Researcher: A binder here must cover exposed methionines and aromatic rings while accommodating the charged side chains and backbone groups around them. The target is a GTP-binding protein from Candidatus Lokiarchaeota, and the binder is a 74-residue minibinder.

Target sequence: MVYRIKVIIIGEAGVGKTSLVKKFVSGHFTKDYRASIGTNMFIKKLDLNSDKKVSIQIWDIAGQEKWIKMRHLYYRGTHGALIVGDLARKNTFEQIVQFWSPDMKKYCAEVPIILLANKSDLNSDISENDVEIVGKRINAKLIFHTSAKNGENVEKSFEMIAKYALKII

Starting binder: MTPEEQAEVVYRQLLEIARHSSRPDEEMRRVLAGVPQDVKEALLELLASKAEASDNEDIVRALNVVPNEVAAAQ

This is the structural model for those sequences.
Amino acid sequence: MVYRIKVIIIGEAGVGKTSLVKKFVSGHFTKDYRASIGTNMFIKKLDLNSDKKVSIQIWDIAGQEKWIKMRHLYYRGTHGALIVGDLARKNTFEQIVQFWSPDMKKYCAEVPIILLANKSDLNSDISENDVEIVGKRINAKLIFHTSAKNGENVEKSFEMIAKYALKII
Amino acid sequence: MTPEEQAEVVYRQLLEIARHSSRPDEEMRRVLAGVPQDVKEALLELLASKAEASDNEDIVRALNVVPNEVAAAQ
Repeated sequence: MVYRIKVIIIGEAGVGKTSLVKKFVSGHFTKDYRASIGTNMFIKKLDLNSDKKVSIQIWDIAGQEKWIKMRHLYYRGTHGALIVGDLARKNTFEQIVQFWSPDMKKYCAEVPIILLANKSDLNSDISENDVEIVGKRINAKLIFHTSAKNGENVEKSFEMIAKYALKII
Repeated sequence: MTPEEQAEVVYRQLLEIARHSSRPDEEMRRVLAGVPQDVKEALLELLASKAEASDNEDIVRALNVVPNEVAAAQ
């Protein structure tokens, strides 16, 4: 049986949202899909286990601030969210608490959230404790330190949000 | 025609471009340049609804162009 889910990826400009999606889509566990690469939406098919095939629609809200009027279309029907902060810029985590999480929750029912602390390959501007505080404030199911440069936790992040979205964990 | 009816016409044009063009993004931008803002907004609503119903790669291609063209008029 093939499941279809919608996942949004949100966060401040420059936190690396699109780079993370591109790294996941080009990953080795599935074949590259030439029609799925863009700036706003990607589709990737994966196997979560022996009998669950999943098609993940990833909605990357690049330039979304220009689109405040239509932002509800990105959130509508979402099964799970990746909310991204940049470890090199502490303010990006403050914006998750002050804007991105509340904004998403205004239009979405309670959906699973995974916090991505991105750019783990750079020096951190935020403590591990403060990242954990942000995760608790947004009710994140998990926190991953990620890097699109070296692929750290990229595939795992998307796999886990898919499992939570399908309620198999 | 209402903006929703015009959006349906533009939607079909974009799907044909996605299926057949060697430069779909450029051609879609060209079509959208002549489309009124209210029609582009209705088109985005239509595409979002279609994407919720299926994993059509042509719809995905359009969703990688249309949002930027709607935003450019802001």

Modeller: All structures and binding effects here come from computation, not measurement. The binder's third and fourth helices lie against the target. Each design is compared with the reference, the best one so far.

Researcher: What does p.Ala51Leu/p.Glu52Arg/p.Pro67Ala do? In helix 3, Ala51 hydrogen-bonds through its backbone to target Gln57, and Glu52 pairs with target Arg76. Pro67, in helix 4, rests on target Trp67.

Modeller: It is predicted to improve binding and becomes the reference. Leu51 keeps the backbone bond and reaches target Met41, Ala67 meets target Asn40, and Arg52 gives up the salt bridge. Added hydrophobic contact and a more regular helix without proline may contribute, but neither is isolated.

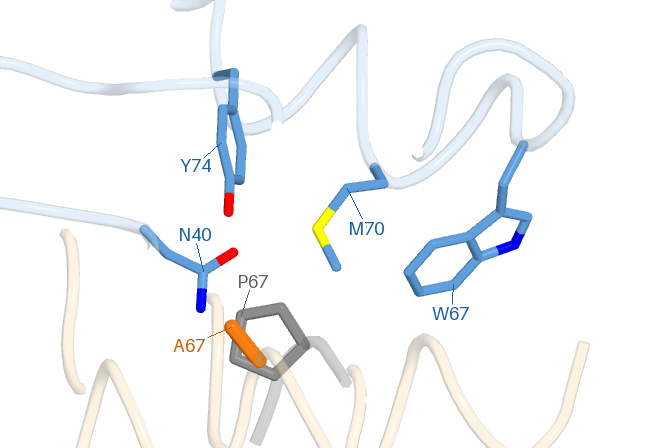
Substitution p.Pro67Ala near target Asn40 and Trp67, with the old side chain gray, the new one orange and target residues blue. Throughout, dashed lines are the polar contacts of just the one model drawn; only those that persist from model to model count as bonds in the text.

Researcher: And p.Arg52Tyr/p.Leu63Ala/p.Asn64Asp? Arg52 only grazes the target. In helix 4, Leu63 contacts target Trp59, and Asn64 bonds to the backbone of target Asn40 and Met41.

Modeller: Computed binding goes down. Tyr52 touches target Gly77 and Asp64 adds hydrogen bonds, but Ala63 meets target Met41 instead of Trp59, and binder Leu44 and Leu51 lose their methionine contacts. Lost packing may outweigh the polar gains.

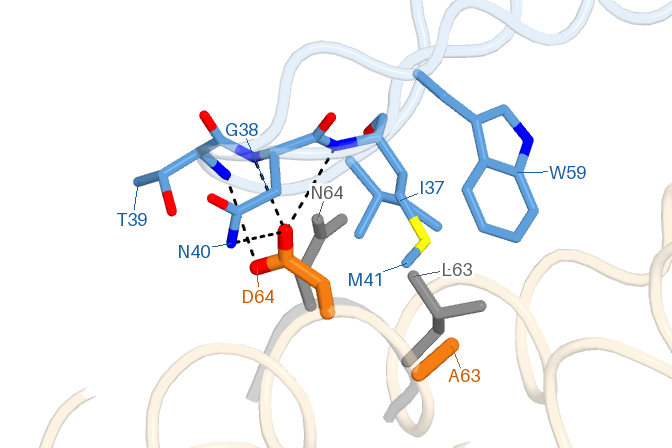
Substitutions p.Asn64Asp and p.Leu63Ala with target Thr39, Asn40, Met41 and Trp59.

Researcher: What about p.Glu41Ile/p.Leu51Phe/p.Glu57Asp? Binder Glu41 and Glu57 form salt bridges with target Lys69 and Arg34, respectively, and Leu51 lies on target Met41.

Modeller: This is predicted to impair binding. Ile41 finds target Met70 and Phe51 spreads across target Met41, Ile43, Gln57 and Trp59, yet both salt bridges disappear, which may be part of the cost.

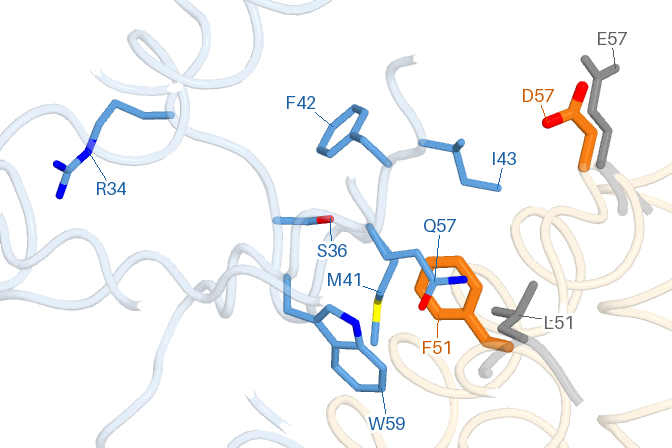
Substitutions p.Leu51Phe and p.Glu57Asp with target Arg34, Met41, Ile43 and Trp59.

Researcher: How does p.Arg52Gln/p.Ala53Pro/p.Ala67Val fare? Arg52 and Ala53 just brush target Arg4, and Ala67 contacts target Asn40.

Modeller: Predicted binding falls. Gln52 and Pro53 remain marginal, while Val67 adds contact with target Trp67 and binder Gln74 loses it. Proline and branched valine both suit helices less than alanine, a possible explanation.

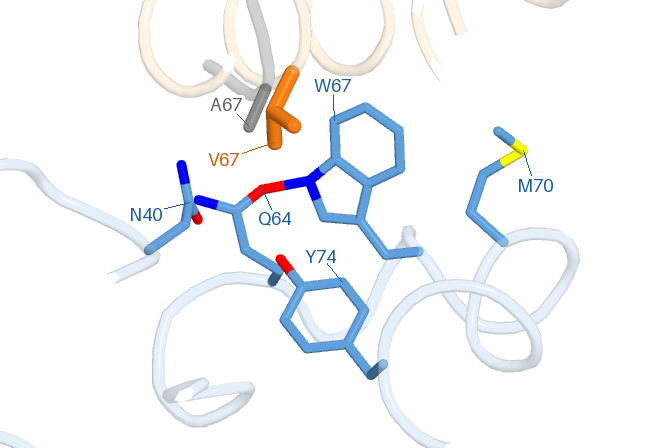
Substitution p.Ala67Val beside target Asn40 and Trp67.

Researcher: Consider p.Leu51Ala/p.Arg52Gln/p.Ala67Pro. Leu51 and Ala67 sit on target Met41 and Asn40, with Arg52 at the fringe.

Modeller: Computed binding drops. Ala51 touches target Met41 and Trp59, Gln52 bonds to the backbone of target Arg76, and Pro67 returns to target Trp67. However, binder Asn68 loses its bond to target Asn40, and Val70 and Gln74 leave that tryptophan, suggesting helix 4 sits less well.

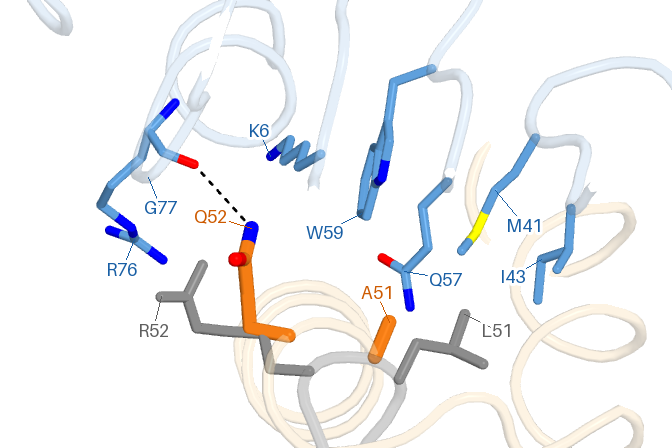
Substitutions p.Leu51Ala and p.Arg52Gln with target Met41, Trp59 and Arg76.

Researcher: What happens with p.Leu47Val/p.Ala48Val/p.Glu57Gln? In helix 3, Leu47 has no lasting target contact and Ala48 touches target Trp59. Glu57 pairs with target Arg34.

Modeller: Computed binding goes up, making this the reference. The pose shifts, and Val48 contacts target Trp59, Leu73 and Tyr74, plausibly filling a hydrophobic hollow that alanine cannot. Binder Gln57 bonds to the backbone of target Ile43, while Val47 stays out of contact. The substitutions share the credit.

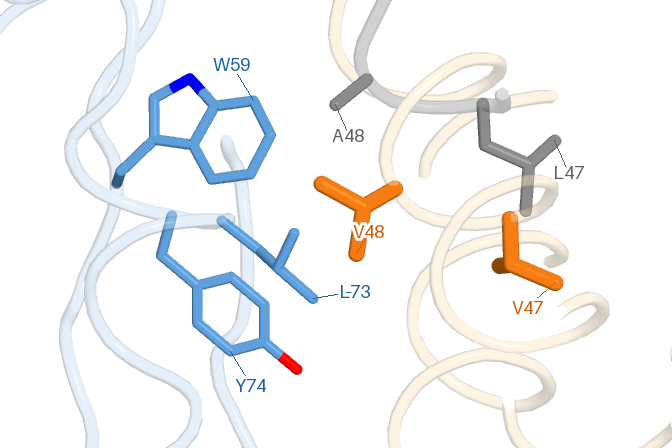
Substitutions p.Ala48Val and p.Leu47Val near target Trp59, Leu73 and Tyr74.

Researcher: And p.Leu51Phe alone? Leu51 now lies against target Met41 and Trp59.

Modeller: It is predicted to impair binding sharply. Phe51 also reaches target Ile43 and Gln57, but binder Val48 loses target Leu73 and Tyr74. The rigid ring may prop the helix away from that hollow, gaining contacts at its neighbour's expense.

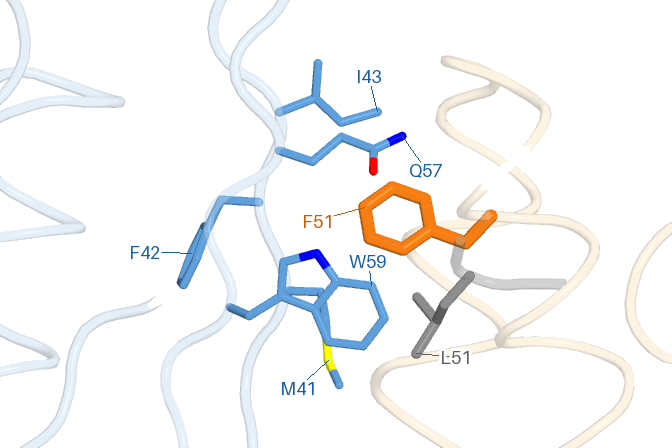
Substitution p.Leu51Phe among target Met41, Ile43, Gln57 and Trp59.

Researcher: What of p.Leu44Ile/p.Ala53Pro/p.Ala72Ile? Leu44, in helix 3, covers target Met70 and Leu73. Ala53 and Ala72 skim target Arg4 and Trp67, respectively.

Modeller: Computed binding falls steeply, and no reliable pose emerges, so the new contacts are unknown. Branching near the backbone or a helical proline could disturb the fit.

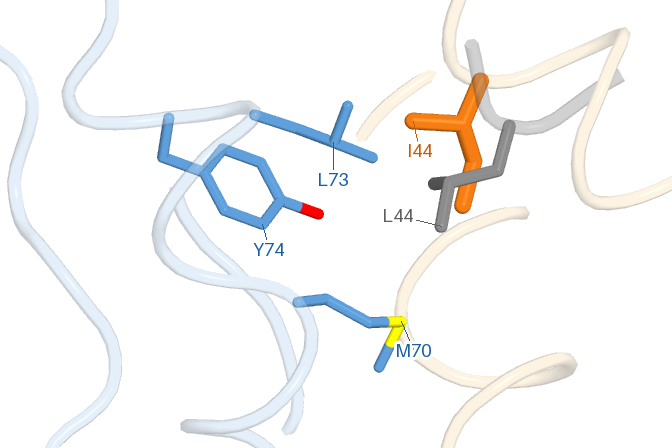
Substitution p.Leu44Ile, overlaid on the reference pose, with target Met70, Leu73 and Tyr74.

Researcher: How about p.Ala72Val by itself? Ala72, late in helix 4, hardly reaches target Trp67.

Modeller: Predicted binding is much weaker. Val72 grazes target Ile37, the pose moves, and binder Val48 loses target Tyr74. Extra bulk may reposition the binder, although such faint local contact hardly explains the size of the loss.

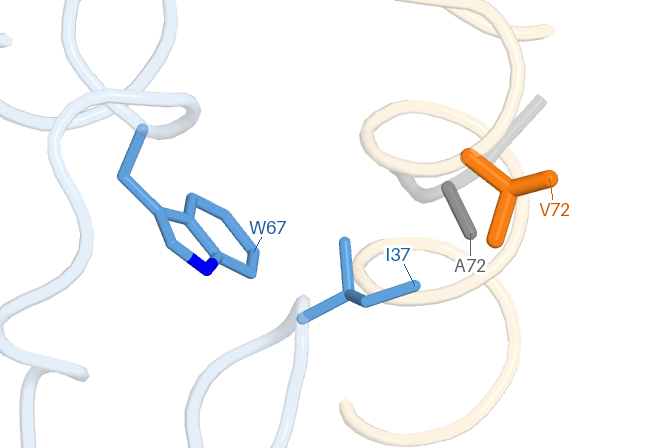
Substitution p.Ala72Val near target Ile37 and Trp67.

Researcher: Take p.Val47Leu/p.Ala62Val/p.Ala72Glu. Of the old residues, only Ala72 touches the target, faintly, at Trp67.

Modeller: Computed binding goes down. None of the new side chains holds a target contact, but the pose shifts and binder Arg52 and Gln57 lose hydrogen bonds. The effect is probably indirect.

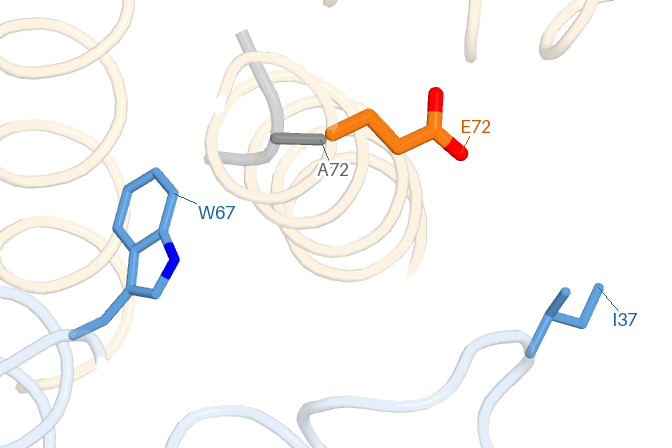
Substitution p.Ala72Glu with target Ile37 and Trp67.

Researcher: What does p.Glu8Arg do? Glu8 sits in helix 1 with no persistent target contact.

Modeller: It is predicted to improve binding and joins the reference. Arg8 makes no steady contact either, though binder Gln74 now meets target Met70. Overall charge or the binder's own fold might matter, but the contacts leave the cause open.

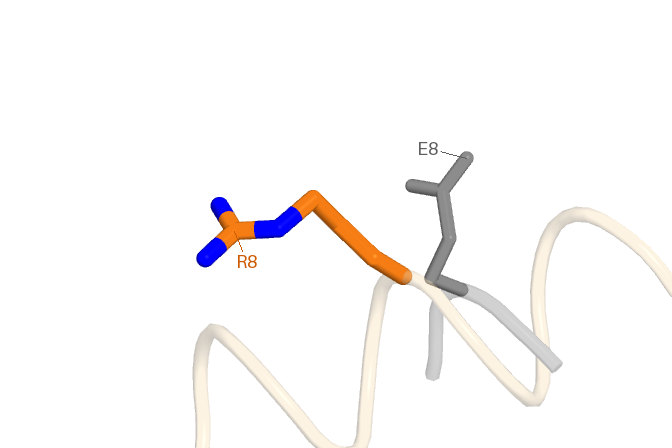
Substitution p.Glu8Arg, with no target residue near enough to draw.

Researcher: And p.Leu44Thr? Leu44 rests on target Met70 and Leu73.

Modeller: Computed binding goes down heavily. Thr44 touches the same residues, but the pose shifts, binder Val48 loses target Leu73, and Arg52 loses target Trp59 and Gln57. A short, polar, branched side chain probably covers this greasy patch poorly.

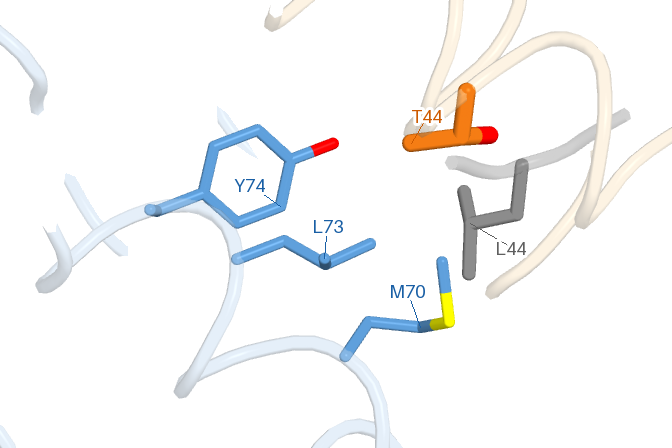
Substitution p.Leu44Thr beside target Met70, Leu73 and Tyr74.

Researcher: What about p.Val48Trp/p.Arg52Gln/p.Asn68Ile? Val48 contacts target Trp59, Leu73 and Tyr74. Arg52 lies on target Trp59, near Lys6 and Arg76. Asn68 bonds to target Thr39 and Asn40.

Modeller: This is predicted to impair binding severely, leaving no trustworthy pose. Tryptophan may overfill the hollow, and isoleucine cannot make asparagine's side-chain hydrogen bonds, but the causes cannot be separated.

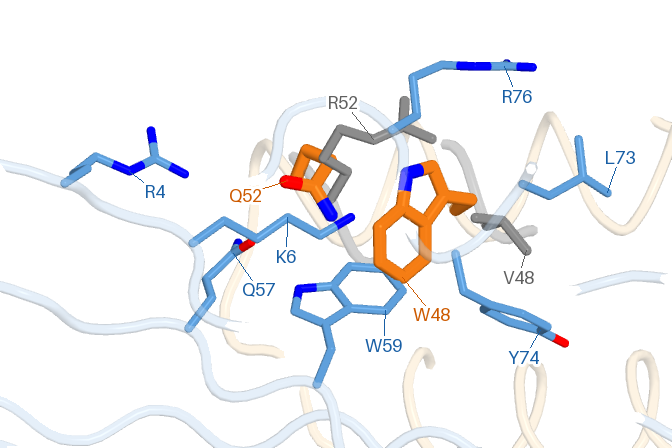
Substitutions p.Val48Trp and p.Arg52Gln, overlaid on the reference pose, with target Trp59, Leu73, Tyr74 and Arg76.

Researcher: How does p.Ser54Ala/p.Val60Ala/p.Gln74Leu compare? Loop residue Ser54 bonds through its backbone to target Gln57, Val60 in helix 4 contacts target Met41 and Ile43, and terminal Gln74 touches target Met70.

Modeller: Computed binding rises, and this becomes the reference. Ala54 keeps the backbone bond, which needs no hydroxyl, Ala60 only brushes target Met41, and Leu74 lies on target Met70. Binder Arg52 gains a bond to the backbone of target Leu73. Leucine's better match to methionine may help, though it is not tested alone.

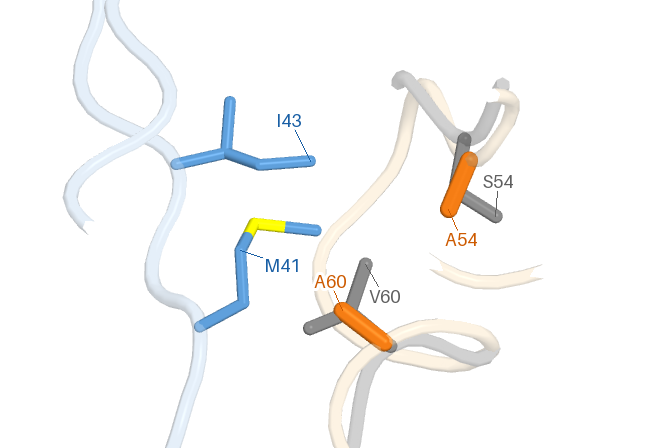
Substitutions p.Ser54Ala and p.Val60Ala near target Met41 and Ile43.

Researcher: And p.Leu51Phe/p.Arg52Glu/p.Gln57Met? Leu51 contacts target Met41 and Trp59. Arg52 lies on target Trp59 and bonds to Leu73, close to positive Lys6 and Arg76. Binder Gln57 bonds to target Ile43.

Modeller: Predicted binding drops a long way. Phe51 keeps leucine's partners, Glu52 forms a salt bridge with target Arg76, and Met57 contacts target Phe42 and Ile43. The bonds to the target's Leu73 and Ile43 backbone vanish, as does binder Asn68's bond to target Asn40. Those losses may matter, and Phe51 is already costly alone, so glutamate's share is unclear.

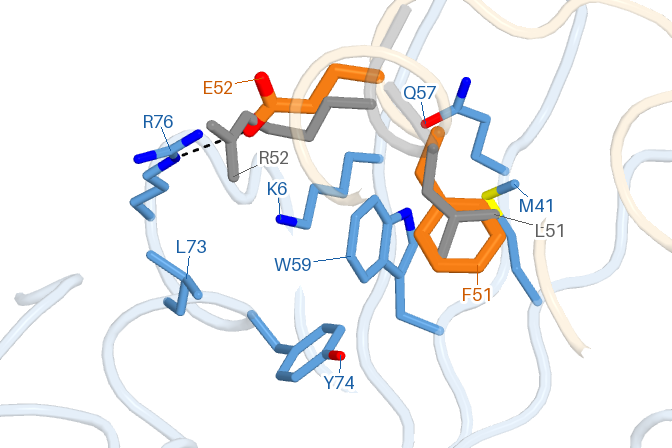
Substitutions p.Arg52Glu and p.Leu51Phe with target Met41, Trp59, Leu73 and Arg76.

Researcher: What does p.Val66Thr change? Val66, in helix 4, has no stable target contact.

Modeller: Computed binding is essentially unchanged, and the reference stays. Thr66 also holds no contact, though binder Leu51 loses its backbone bond to target Gln57. This position seems to tolerate a polar group of similar size.

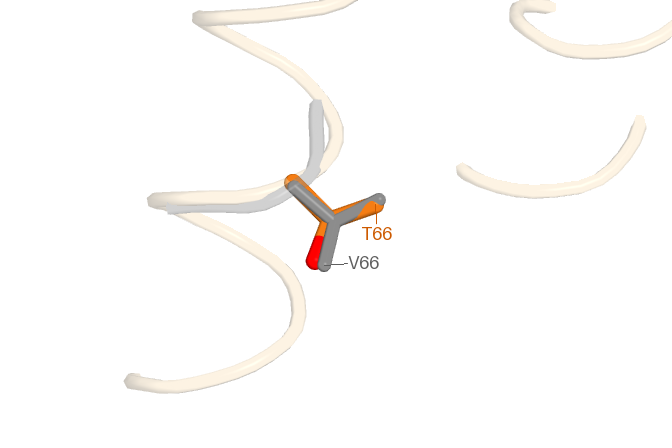
Substitution p.Val66Thr, with no target residue within drawing range.

Researcher: Which design is best overall?

Modeller: The one carrying p.Glu8Arg/p.Leu47Val/p.Ala48Val/p.Ala51Leu/p.Glu52Arg/p.Ser54Ala/p.Glu57Gln/p.Val60Ala/p.Pro67Ala/p.Gln74Leu. It is predicted to bind far better than the start, with a confidently modelled interface.

Final sequence: MTPEEQARVVYRQLLEIARHSSRPDEEMRRVLAGVPQDVKEALLELVVSKLRAADNQDIARALNVVANEVAAAL

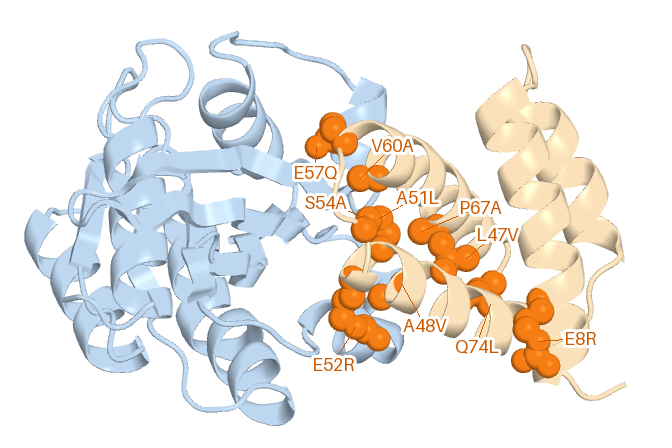
The final complex, with the target pale blue, the binder pale orange and side chains differing from the start as orange spheres.

Researcher: What does this target want from a binder?

Modeller: The predictions favor medium-sized aliphatic side chains along helix 3: Leu44 on target Met70 and Leu73, Val48 among target Trp59, Leu73 and Tyr74, and Leu51 on target Met41 and Trp59. Binder Ala71 and Leu74 extend the cover to target Trp67 and Met70.

Around that core, they favor hydrogen bonds to the target backbone, from binder Arg52 to Leu73, Gln57 to Ile43, Asn64 to Met41 and Asn68 to Thr39. The binder's backbone at 51, 52 and 54 engages target Gln57, and binder Asp25 pairs with target Arg34. Support for these comes from grouped substitutions or the modelled structure, whereas the unexplained preference for binder Arg8 is isolated.

The clearest things to avoid in the binder are threonine at 44, phenylalanine at 51 and valine at 72. Tryptophan at 48 and proline at 53 or 67 are suspect only from combinations. Extra contacts or a new salt bridge do not ensure better predicted binding, so the predictions favor side chains that fit without displacing their neighbours.